# A minibinder against a polyhydroxyalkanoic acid system protein

The starting design was an 80-residue, three-helix minibinder set against a largely helical patch of a polyhydroxyalkanoic acid system protein from a Planctomycetota bacterium.

Target: MAKVPLDGLRIEVPHAASSAEVAGRLEAFAQDMAQNKFREWGVSIVRHGETHLQLAGRRDGTHFDAEVRAEDRRAVVSLTGSIELSRLKLTLAGGVQGVRRRVEDELAATLREHLA

Starting binder: SSSRRRPKTRREVMYEAAINAILLQSPNSPEEALAFLRAFYRLLRSYVRYLRSRGRRPSPHILAGMRGARRLIRELERRR

A model of the two together, with the target as the first chain:
């Protein structure tokens, strides 16, 4: 098994709504994911004020922490944590940077679609 | 950051989805591993050829995964 750090991954996604509305949408989306697709991850969701979320989850050897900030014209997501995967899969993903890029791309695509 | 890259075409999305689906599989024997690696390598090679035919540059991690798969295939073939 190998571990890939998520630390330093940062996603910026534009929005055209208010910061409070965006944070609310993202909170609702995170709650839905936590109860359905990611229910085995024990996701915690904490909202700080109107524009800031903190999420955390863990499954097996993988864990993450995500800070979400709804700014005036963009939402910013900052990740920490670690992904555990087999050395075979690490090689096929293109190494550490390949795994990080795939996470970044998938998260950004999902958020763009949801905030569109 | 990297989220500013050009949107993927429908075919690029399909290729990436297929690659990710293969990465979720877990081969259970050396024979399955070799077959799995060959299928993965062929899919990546097809994707790289498609991108180049459209004047696109494959991402470094795609090329690294292709090289890694090729190396592992050669290693497994040599041990048989």
């Amino acid at each position: 098994m190998a571990k890939v750090p998520l630390d330093g991954l940062r996603i910026e996604v534009p929005h055209a709504a208010s910061s409070a509305e965006v944070a609310g949408r993202l909170e609702a989306f995170a709650q839905d994911m936590a109860q359905n697709k990611f229910r085995e991850w024990g996701v915690s969701i904490v909202r700080h004020g109107e524009t800031h979320l903190q999420l955390a989850g863990r499954r097996d050897g993988t864990h993450f922490d995500a800070e979400v900030r709804a700014e005036d014209r963009r939402a910013v997501v900052s990740l920490t944590g670690s992904i555990e995967l087999s050395r075979l899969k690490l090689t096929l993903a293109g190494g550490v940077q390949g795994v990080r890029r795939r996470v970044e791309d998938e998260l950004a695509a999902t958020l763009r679609e949801h905030l569109a | 950051s990297s989220s500013r890259r050009r949107p993927k075409t429908r075919r690029e999305v399909m290729y990436e989805a297929a690659i990710n689906a293969i990465l979720l599989q877990s081969p259970n024997s050396p024979e399955e591993a070799l077959a799995f690696l060959r299928a993965f390598y062929r899919l990546l090679r097809s994707y790289v050829r498609y991108l180049r035919s459209r004047g696109r540059r494959p991402s470094p991690h795609i090329l690294a995964g292709m090289r890694g798969a090729r190396r592992l295939i050669r290693e497994l073939e040599r041990r048989r």

The binder's Leu23, Phe36, Leu37 and Phe40 gathered around the target's Leu92, while its third helix lay against Gly94, Gly98 and Arg101. Binder Lys8 and Asn20 made polar contacts with Asp105 and Arg102. Any residue numbered above 80 belongs to the target; the rest are the binder's unless stated. All structures and outcomes here were computer predictions, not laboratory measurements.

## S26N and G68K

Ser26 only grazed Lys89, as Gly68 did Thr91. Following S26N and G68K, the complex was predicted to be less stable. Asn26 hydrogen-bonded to Lys89 and Lys68 lay against Thr91 and Leu92, but His61 left Arg101. The long lysine may have displaced helix 3.

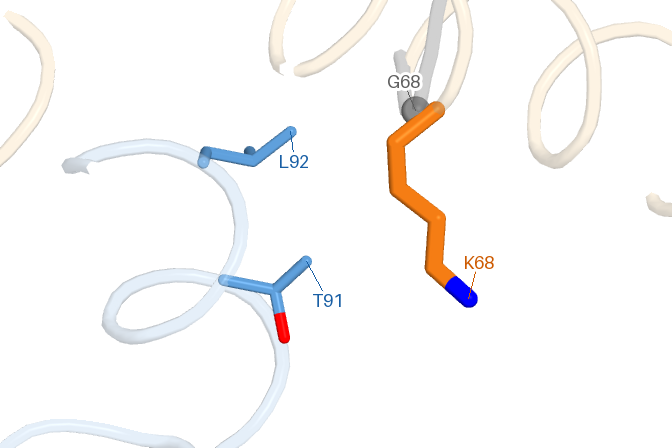
G68K near Thr91 and Leu92, old binder superposed on the new pose, with the old side chain gray, the new orange and target residues blue. Only one of the repeated predictions is pictured each time, with dashes for its possible hydrogen bonds; the discussion ignores those that don't recur across predictions.

## A64L and A69I

In helix 3, Ala64 rested on Gly94 and Ala69 brushed Leu92. With A64L and A69I, predicted engagement was severely impaired. No reliable pose emerged, so crowding by either branched side chain was only a guess.

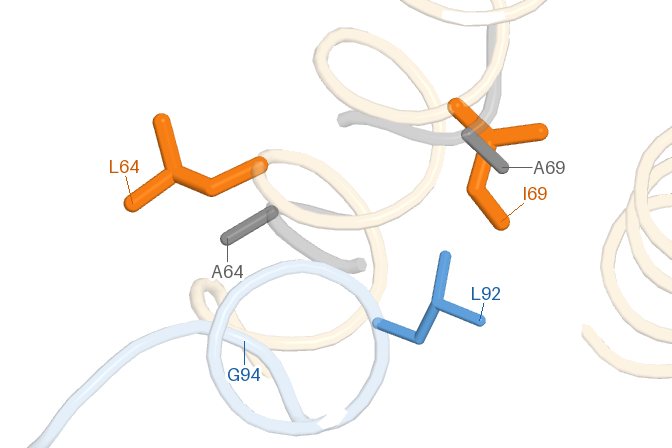
A64L and A69I laid onto the earlier pose, beside Leu92 and Gly94.

## K8F and A64K

Lys8 formed a salt bridge with Asp105, and Ala64 sat on Gly94. In the K8F and A64K variant, the modelled hold was stronger, and both replacements were carried forward. Phe8 and Lys64 leaned on those same partners. Arg5 gained a salt bridge to Glu104 and Pro7 met Arg112, although Asn20 lost its bond to Arg102. Better seating of the N-terminal loop may have helped, but neither replacement was tested alone.

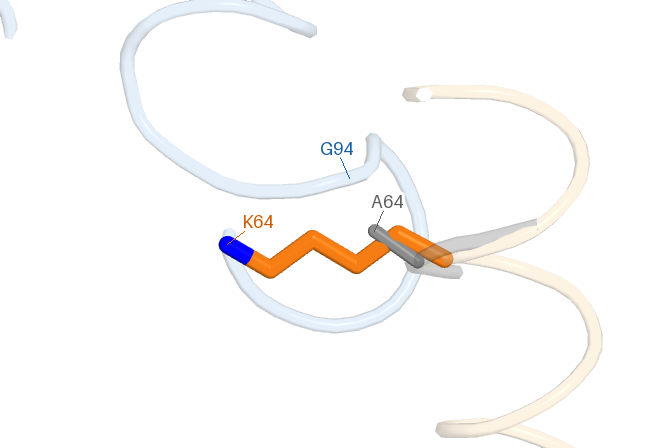
A64K beside Gly94.

## R4D and F40L

Arg4 had no lasting target contact, while Phe40 bordered Leu92. This candidate was predicted to bind about as well as the best design so far, and was not kept. Asp4 stayed free and Leu40 still met Leu92, suggesting that this contact did not require a ring.

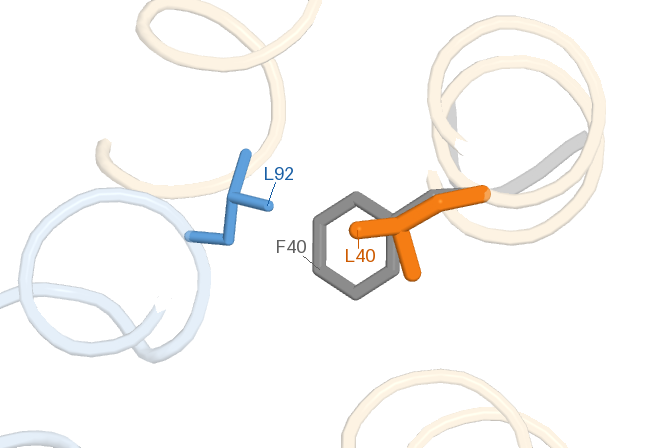
F40L beside Leu92.

## V13R and S26D

Val13 made no consistent target contact, and Ser26 now hydrogen-bonded to Lys89. With V13R and S26D, predicted binding strength grew, and both were retained. Arg13 lay across Ala109 and formed salt bridges with Glu106 and Glu113, while Asp26 paired with Lys89. Each supplied a charge opposite to its surroundings, the likely reason for their joint gain.

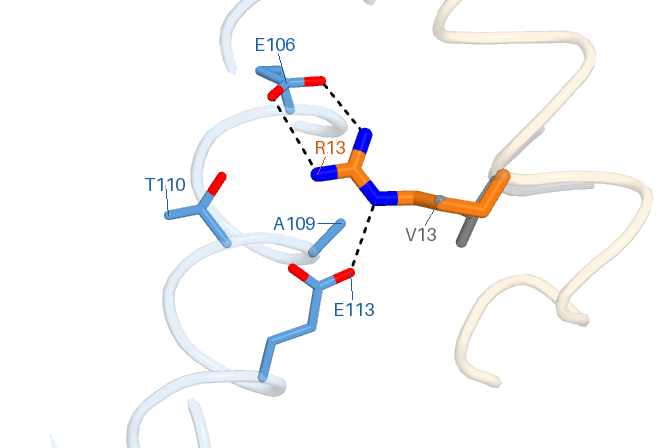
V13R with Glu106, Ala109, Thr110 and Glu113.

## S2N and N20W

Ser2 hydrogen-bonded to Glu104, and Asn20 lightly touched Arg102 and Glu106. Following S2N and N20W, the modelled complex was about equally stable, so neither was adopted. Asn2 kept the bond and Trp20 covered Arg102, Val103 and Glu106. Losing Ser59's hydrogen bond to Arg101 may have offset the added surface.

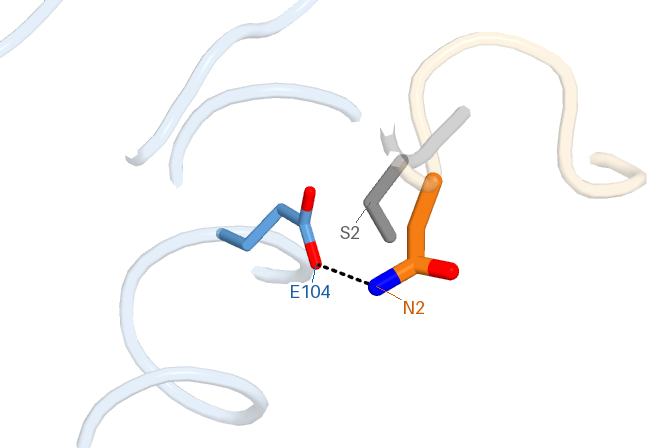
S2N beside Glu104.

## F8P and K64R

Phe8 rested against Asp105, and Lys64 against Gly94. With F8P and K64R, expected engagement was impaired. Arg64 added a hydrogen bond to the Gly94 backbone, but Pro8 had no stable contact, Pro7 left Arg112, and Arg13 lost Glu106 and Ala109. Proline may have rearranged the loop leading into helix 1.

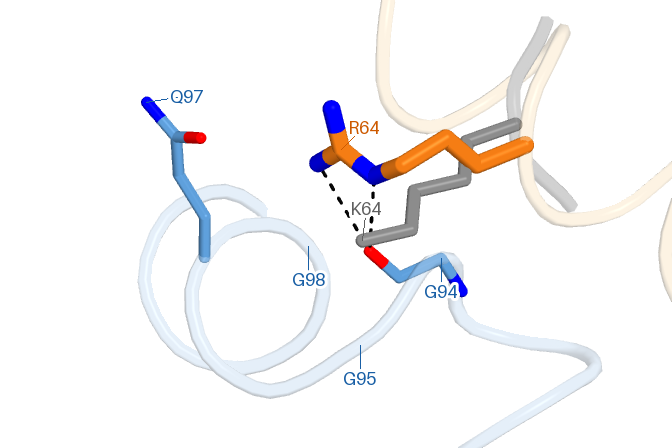
K64R with Gly94, Gly95, Gln97 and Gly98.

## R4F and I62V

Arg4 had no regular partner, and Ile62 only skimmed Arg102. In the R4F and I62V variant, the computed hold was essentially unchanged, and the pair was dropped. Phe4 reached the target's Pro14, and Val62 remained marginal. Both positions seemed peripheral.

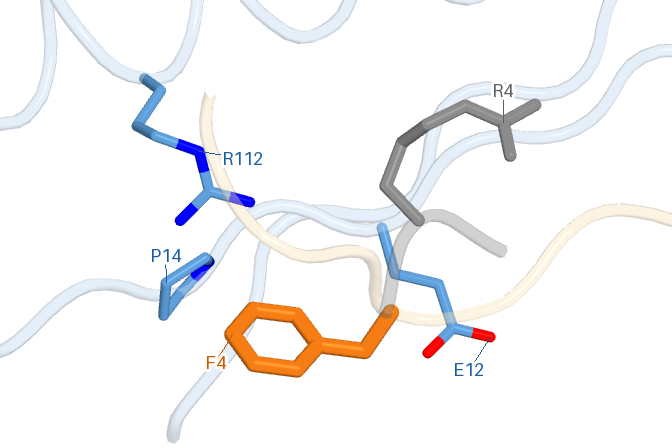
R4F near the target's Glu12, Pro14 and Arg112, old binder superposed on the new pose.

## I19L and F40Y

Ile19 grazed Arg102, and Phe40 lay against Leu92. This candidate was predicted to bind about as well as before, and was set aside. Leu19 stayed marginal, while Tyr40 kept the packing and hydrogen-bonded to Arg102 and the Leu92 backbone. Leu23 and His61 lost contact with Arg102, so the design apparently traded one set of interactions for another.

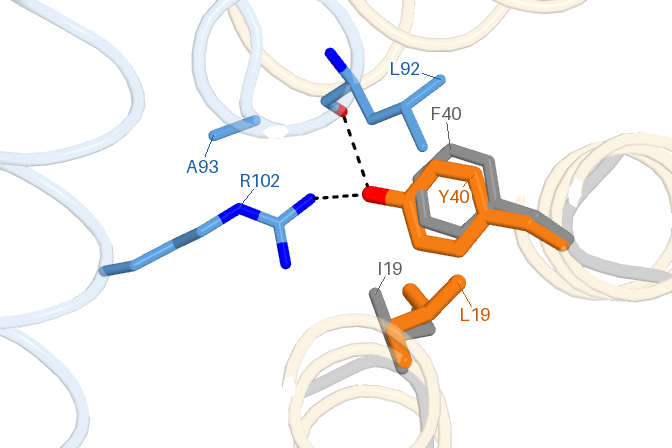
F40Y and I19L with Leu92, Ala93 and Arg102.

## A17R and L23I

Ala17 had no persistent target contact. Leu23 touched Leu92, Ala93 and Arg102 and made a backbone hydrogen bond with Lys89. With A17R and L23I, computed binding strength grew, and this became the best design so far. Ile23 fitted against all four residues, though without that bond, and Asn20 regained its bond to Arg102. Arg17 only brushed Glu106. A snugger fit or favorable charge near the acidic patch could have been responsible.

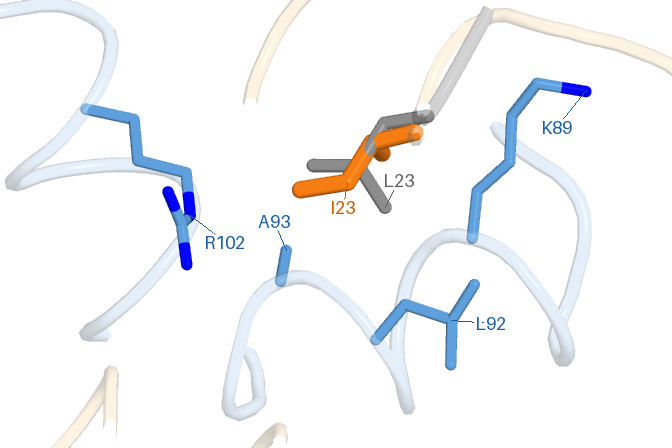
L23I with Lys89, Leu92, Ala93 and Arg102.

## L37Y and G65H

Leu37 bordered Leu92, and Gly65 lay just within reach of Thr91, Leu92 and Gly94. Following L37Y and G65H, the complex was predicted to be far less stable. Tyr37 kept its contact, and His65 hydrogen-bonded to Arg102 and the backbone of Leu92 and Ala93. However, Phe36 lost Leu92, and Ile23 lost Lys89 and Arg102. The extra bulk probably wedged the hydrophobic cluster open.

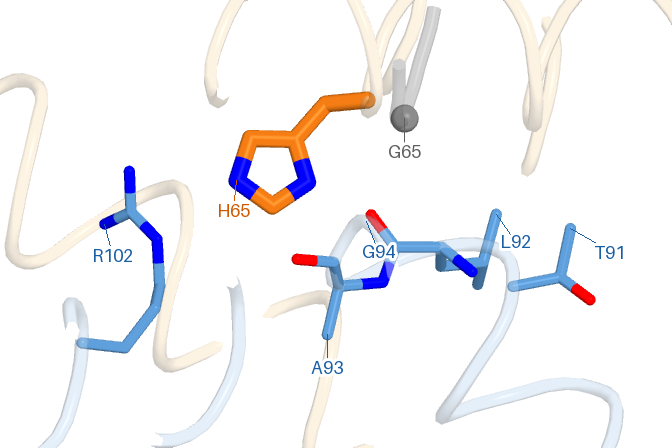
G65H with Thr91, Leu92, Ala93, Gly94 and Arg102.

## R17P and N20Y

Arg17 skimmed Glu106, and Asn20 hydrogen-bonded to Arg102. With R17P and N20Y, modelled engagement was badly impaired, and no pose could be trusted. Proline lacks the amide hydrogen that a helix needs, making it the likelier cause, especially as position 20 had earlier accommodated tryptophan.

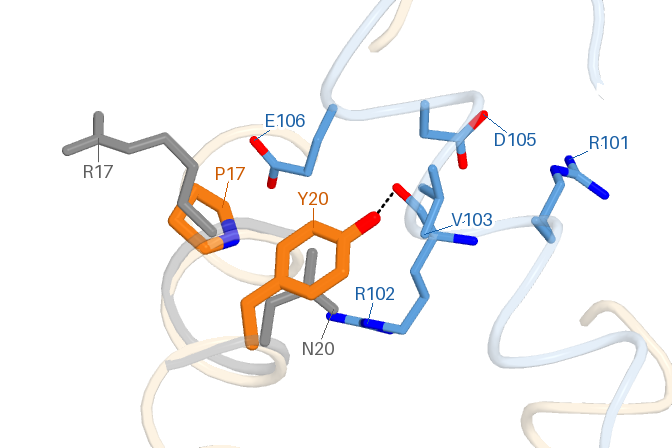
N20Y and R17P with Arg101, Arg102, Val103, Asp105 and Glu106.

## R4K and H61R

Arg4 was not engaged, whereas His61 lay against Gly98, Arg101 and Arg102. In the R4K and H61R variant, the predicted hold was much weaker. Arg61 kept those neighbors and reached Asp105, but brought positive charge close to Arg102, and Ser59 lost its bond to Arg101. Lys4 stayed free at a previously tolerant position, so repulsion at 61 seemed the better explanation.

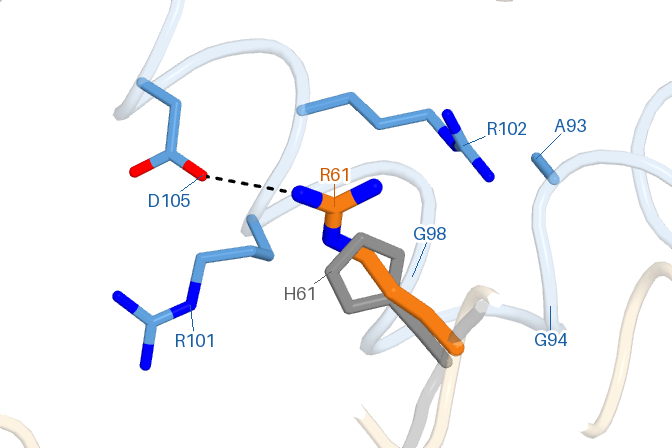
H61R with Ala93, Gly94, Gly98, Arg101, Arg102 and Asp105.

## I19W and K64H

Ile19 made glancing contact with Arg102, and Lys64 rested on Gly94. This candidate was expected to bind far worse. Trp19 pressed against Ala93 and Arg102 and bonded to the Leu92 backbone, while His64 nearly left Gly94. The pose shifted, separating Pro7 from Arg112, Phe8 from Asp105 and Arg13 from Glu106. The large indole may have levered the binder aside.

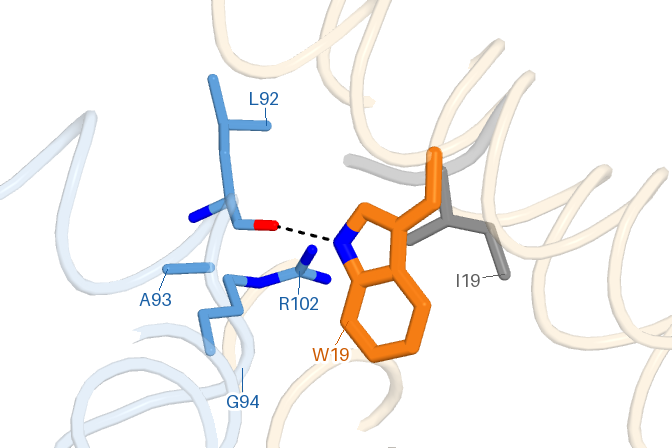
I19W with Leu92, Ala93, Gly94 and Arg102, old binder superposed on the new pose.

## L24F and G65A

Leu24 brushed Lys89, and Gly65 sat close to Thr91, Leu92 and Gly94. With L24F and G65A, predicted binding strength shrank sharply. Phe24 reached Val99 and Arg102, while Ala65 made only faint contacts. Asn20 lost its bond to Arg102, and Ile23 left Lys89. As with histidine, a side chain at 65 may have lacked room, though Phe24 could equally have disturbed the fit.

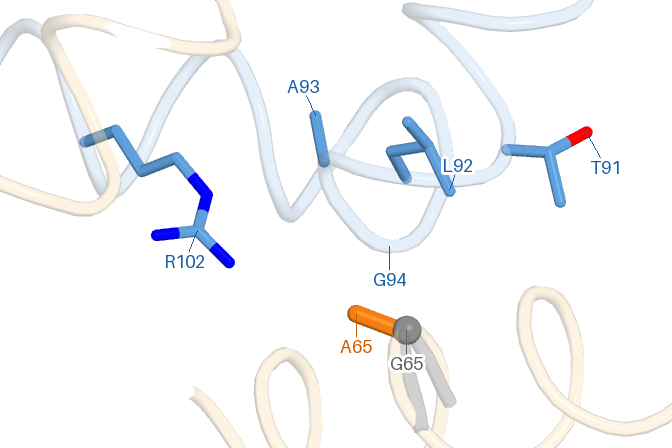
G65A with Thr91, Leu92, Ala93, Gly94 and Arg102.

## E16K and Q25F

Glu16 sat near the similarly charged Asp105, and Gln25 grazed Lys89. Following E16K and Q25F, the modelled complex was much less stable. Lys16 formed a salt bridge with Asp105 and Phe25 stayed marginal, while Arg5 lost contact with Arg101 and His61 with Arg102. These contacts did not readily explain so large a drop.

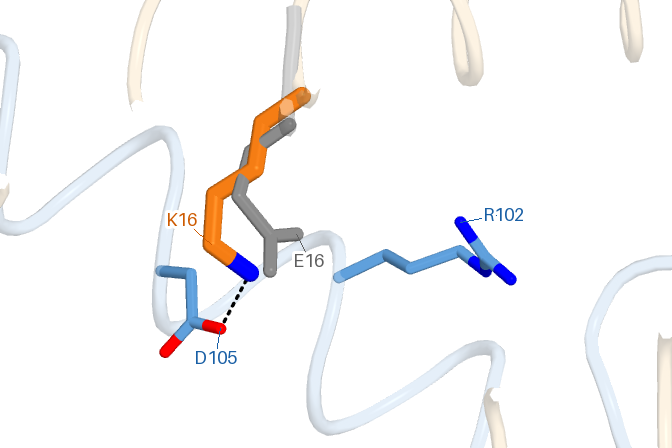
E16K with Arg102 and Asp105.

## R13Q and G68T

Arg13 bridged Glu106 and Glu113, lay across Ala109 and hydrogen-bonded to Thr110. Gly68 just reached Thr91. With R13Q and G68T, predicted engagement was greatly impaired. Gln13 kept Ala109 and a hydrogen bond to Glu106, but could form no salt bridges, and a new one from Arg17 to Glu106 did not compensate. Lost charge probably mattered, though Thr68, now against Thr91, may also have crowded helix 3.

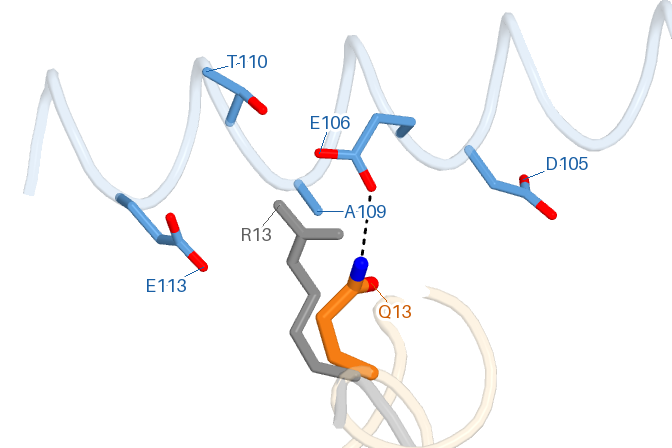
R13Q with Asp105, Glu106, Ala109, Thr110 and Glu113.

## What the target wants from a binder

The best design overall carried K8F, V13R, A17R, L23I, S26D and A64K. It was predicted to bind far better than the start, with a confidently modelled interface.

Final binder: SSSRRRPFTRRERMYERAINAIILQDPNSPEEALAFLRAFYRLLRSYVRYLRSRGRRPSPHILKGMRGARRLIRELERRR

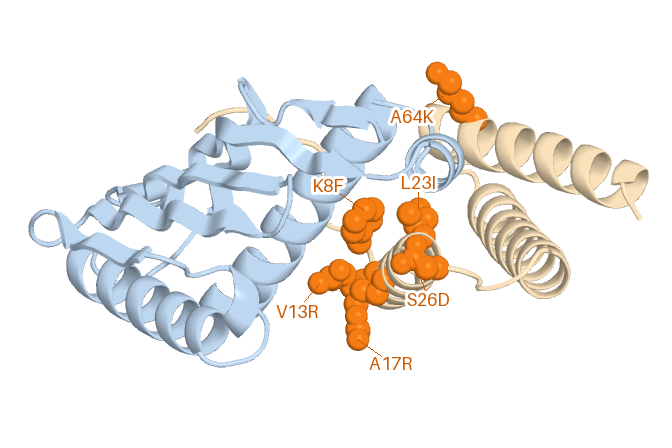
The final complex, target pale blue and binder pale orange, with side chains that differ from the start as orange spheres.

The predictions favored a hydrophobic cradle for the target's Leu92, built from Ile23, Phe36, Leu37 and Phe40, with leucine or tyrosine also tolerated at 40. Around it they favored complementary charges: Arg13 for Glu106 and Glu113, Asp26 for Lys89, and Arg5 for Glu104 and Asp105. Pro7 and Phe8 seated the N-terminal loop and Lys64 covered Gly94, while the neutral, polar Asn20, Ser59 and His61 met Arg101 and Arg102.

The models disfavored candidates with proline at 8 or 17, arginine at 61, tryptophan at 19, or side chains replacing Gly65 or Gly68. Because replacements always came in pairs, each individual assignment remained an inference. The broader pattern was that a new hydrogen bond or salt bridge often failed to improve predicted binding when established contacts gave way.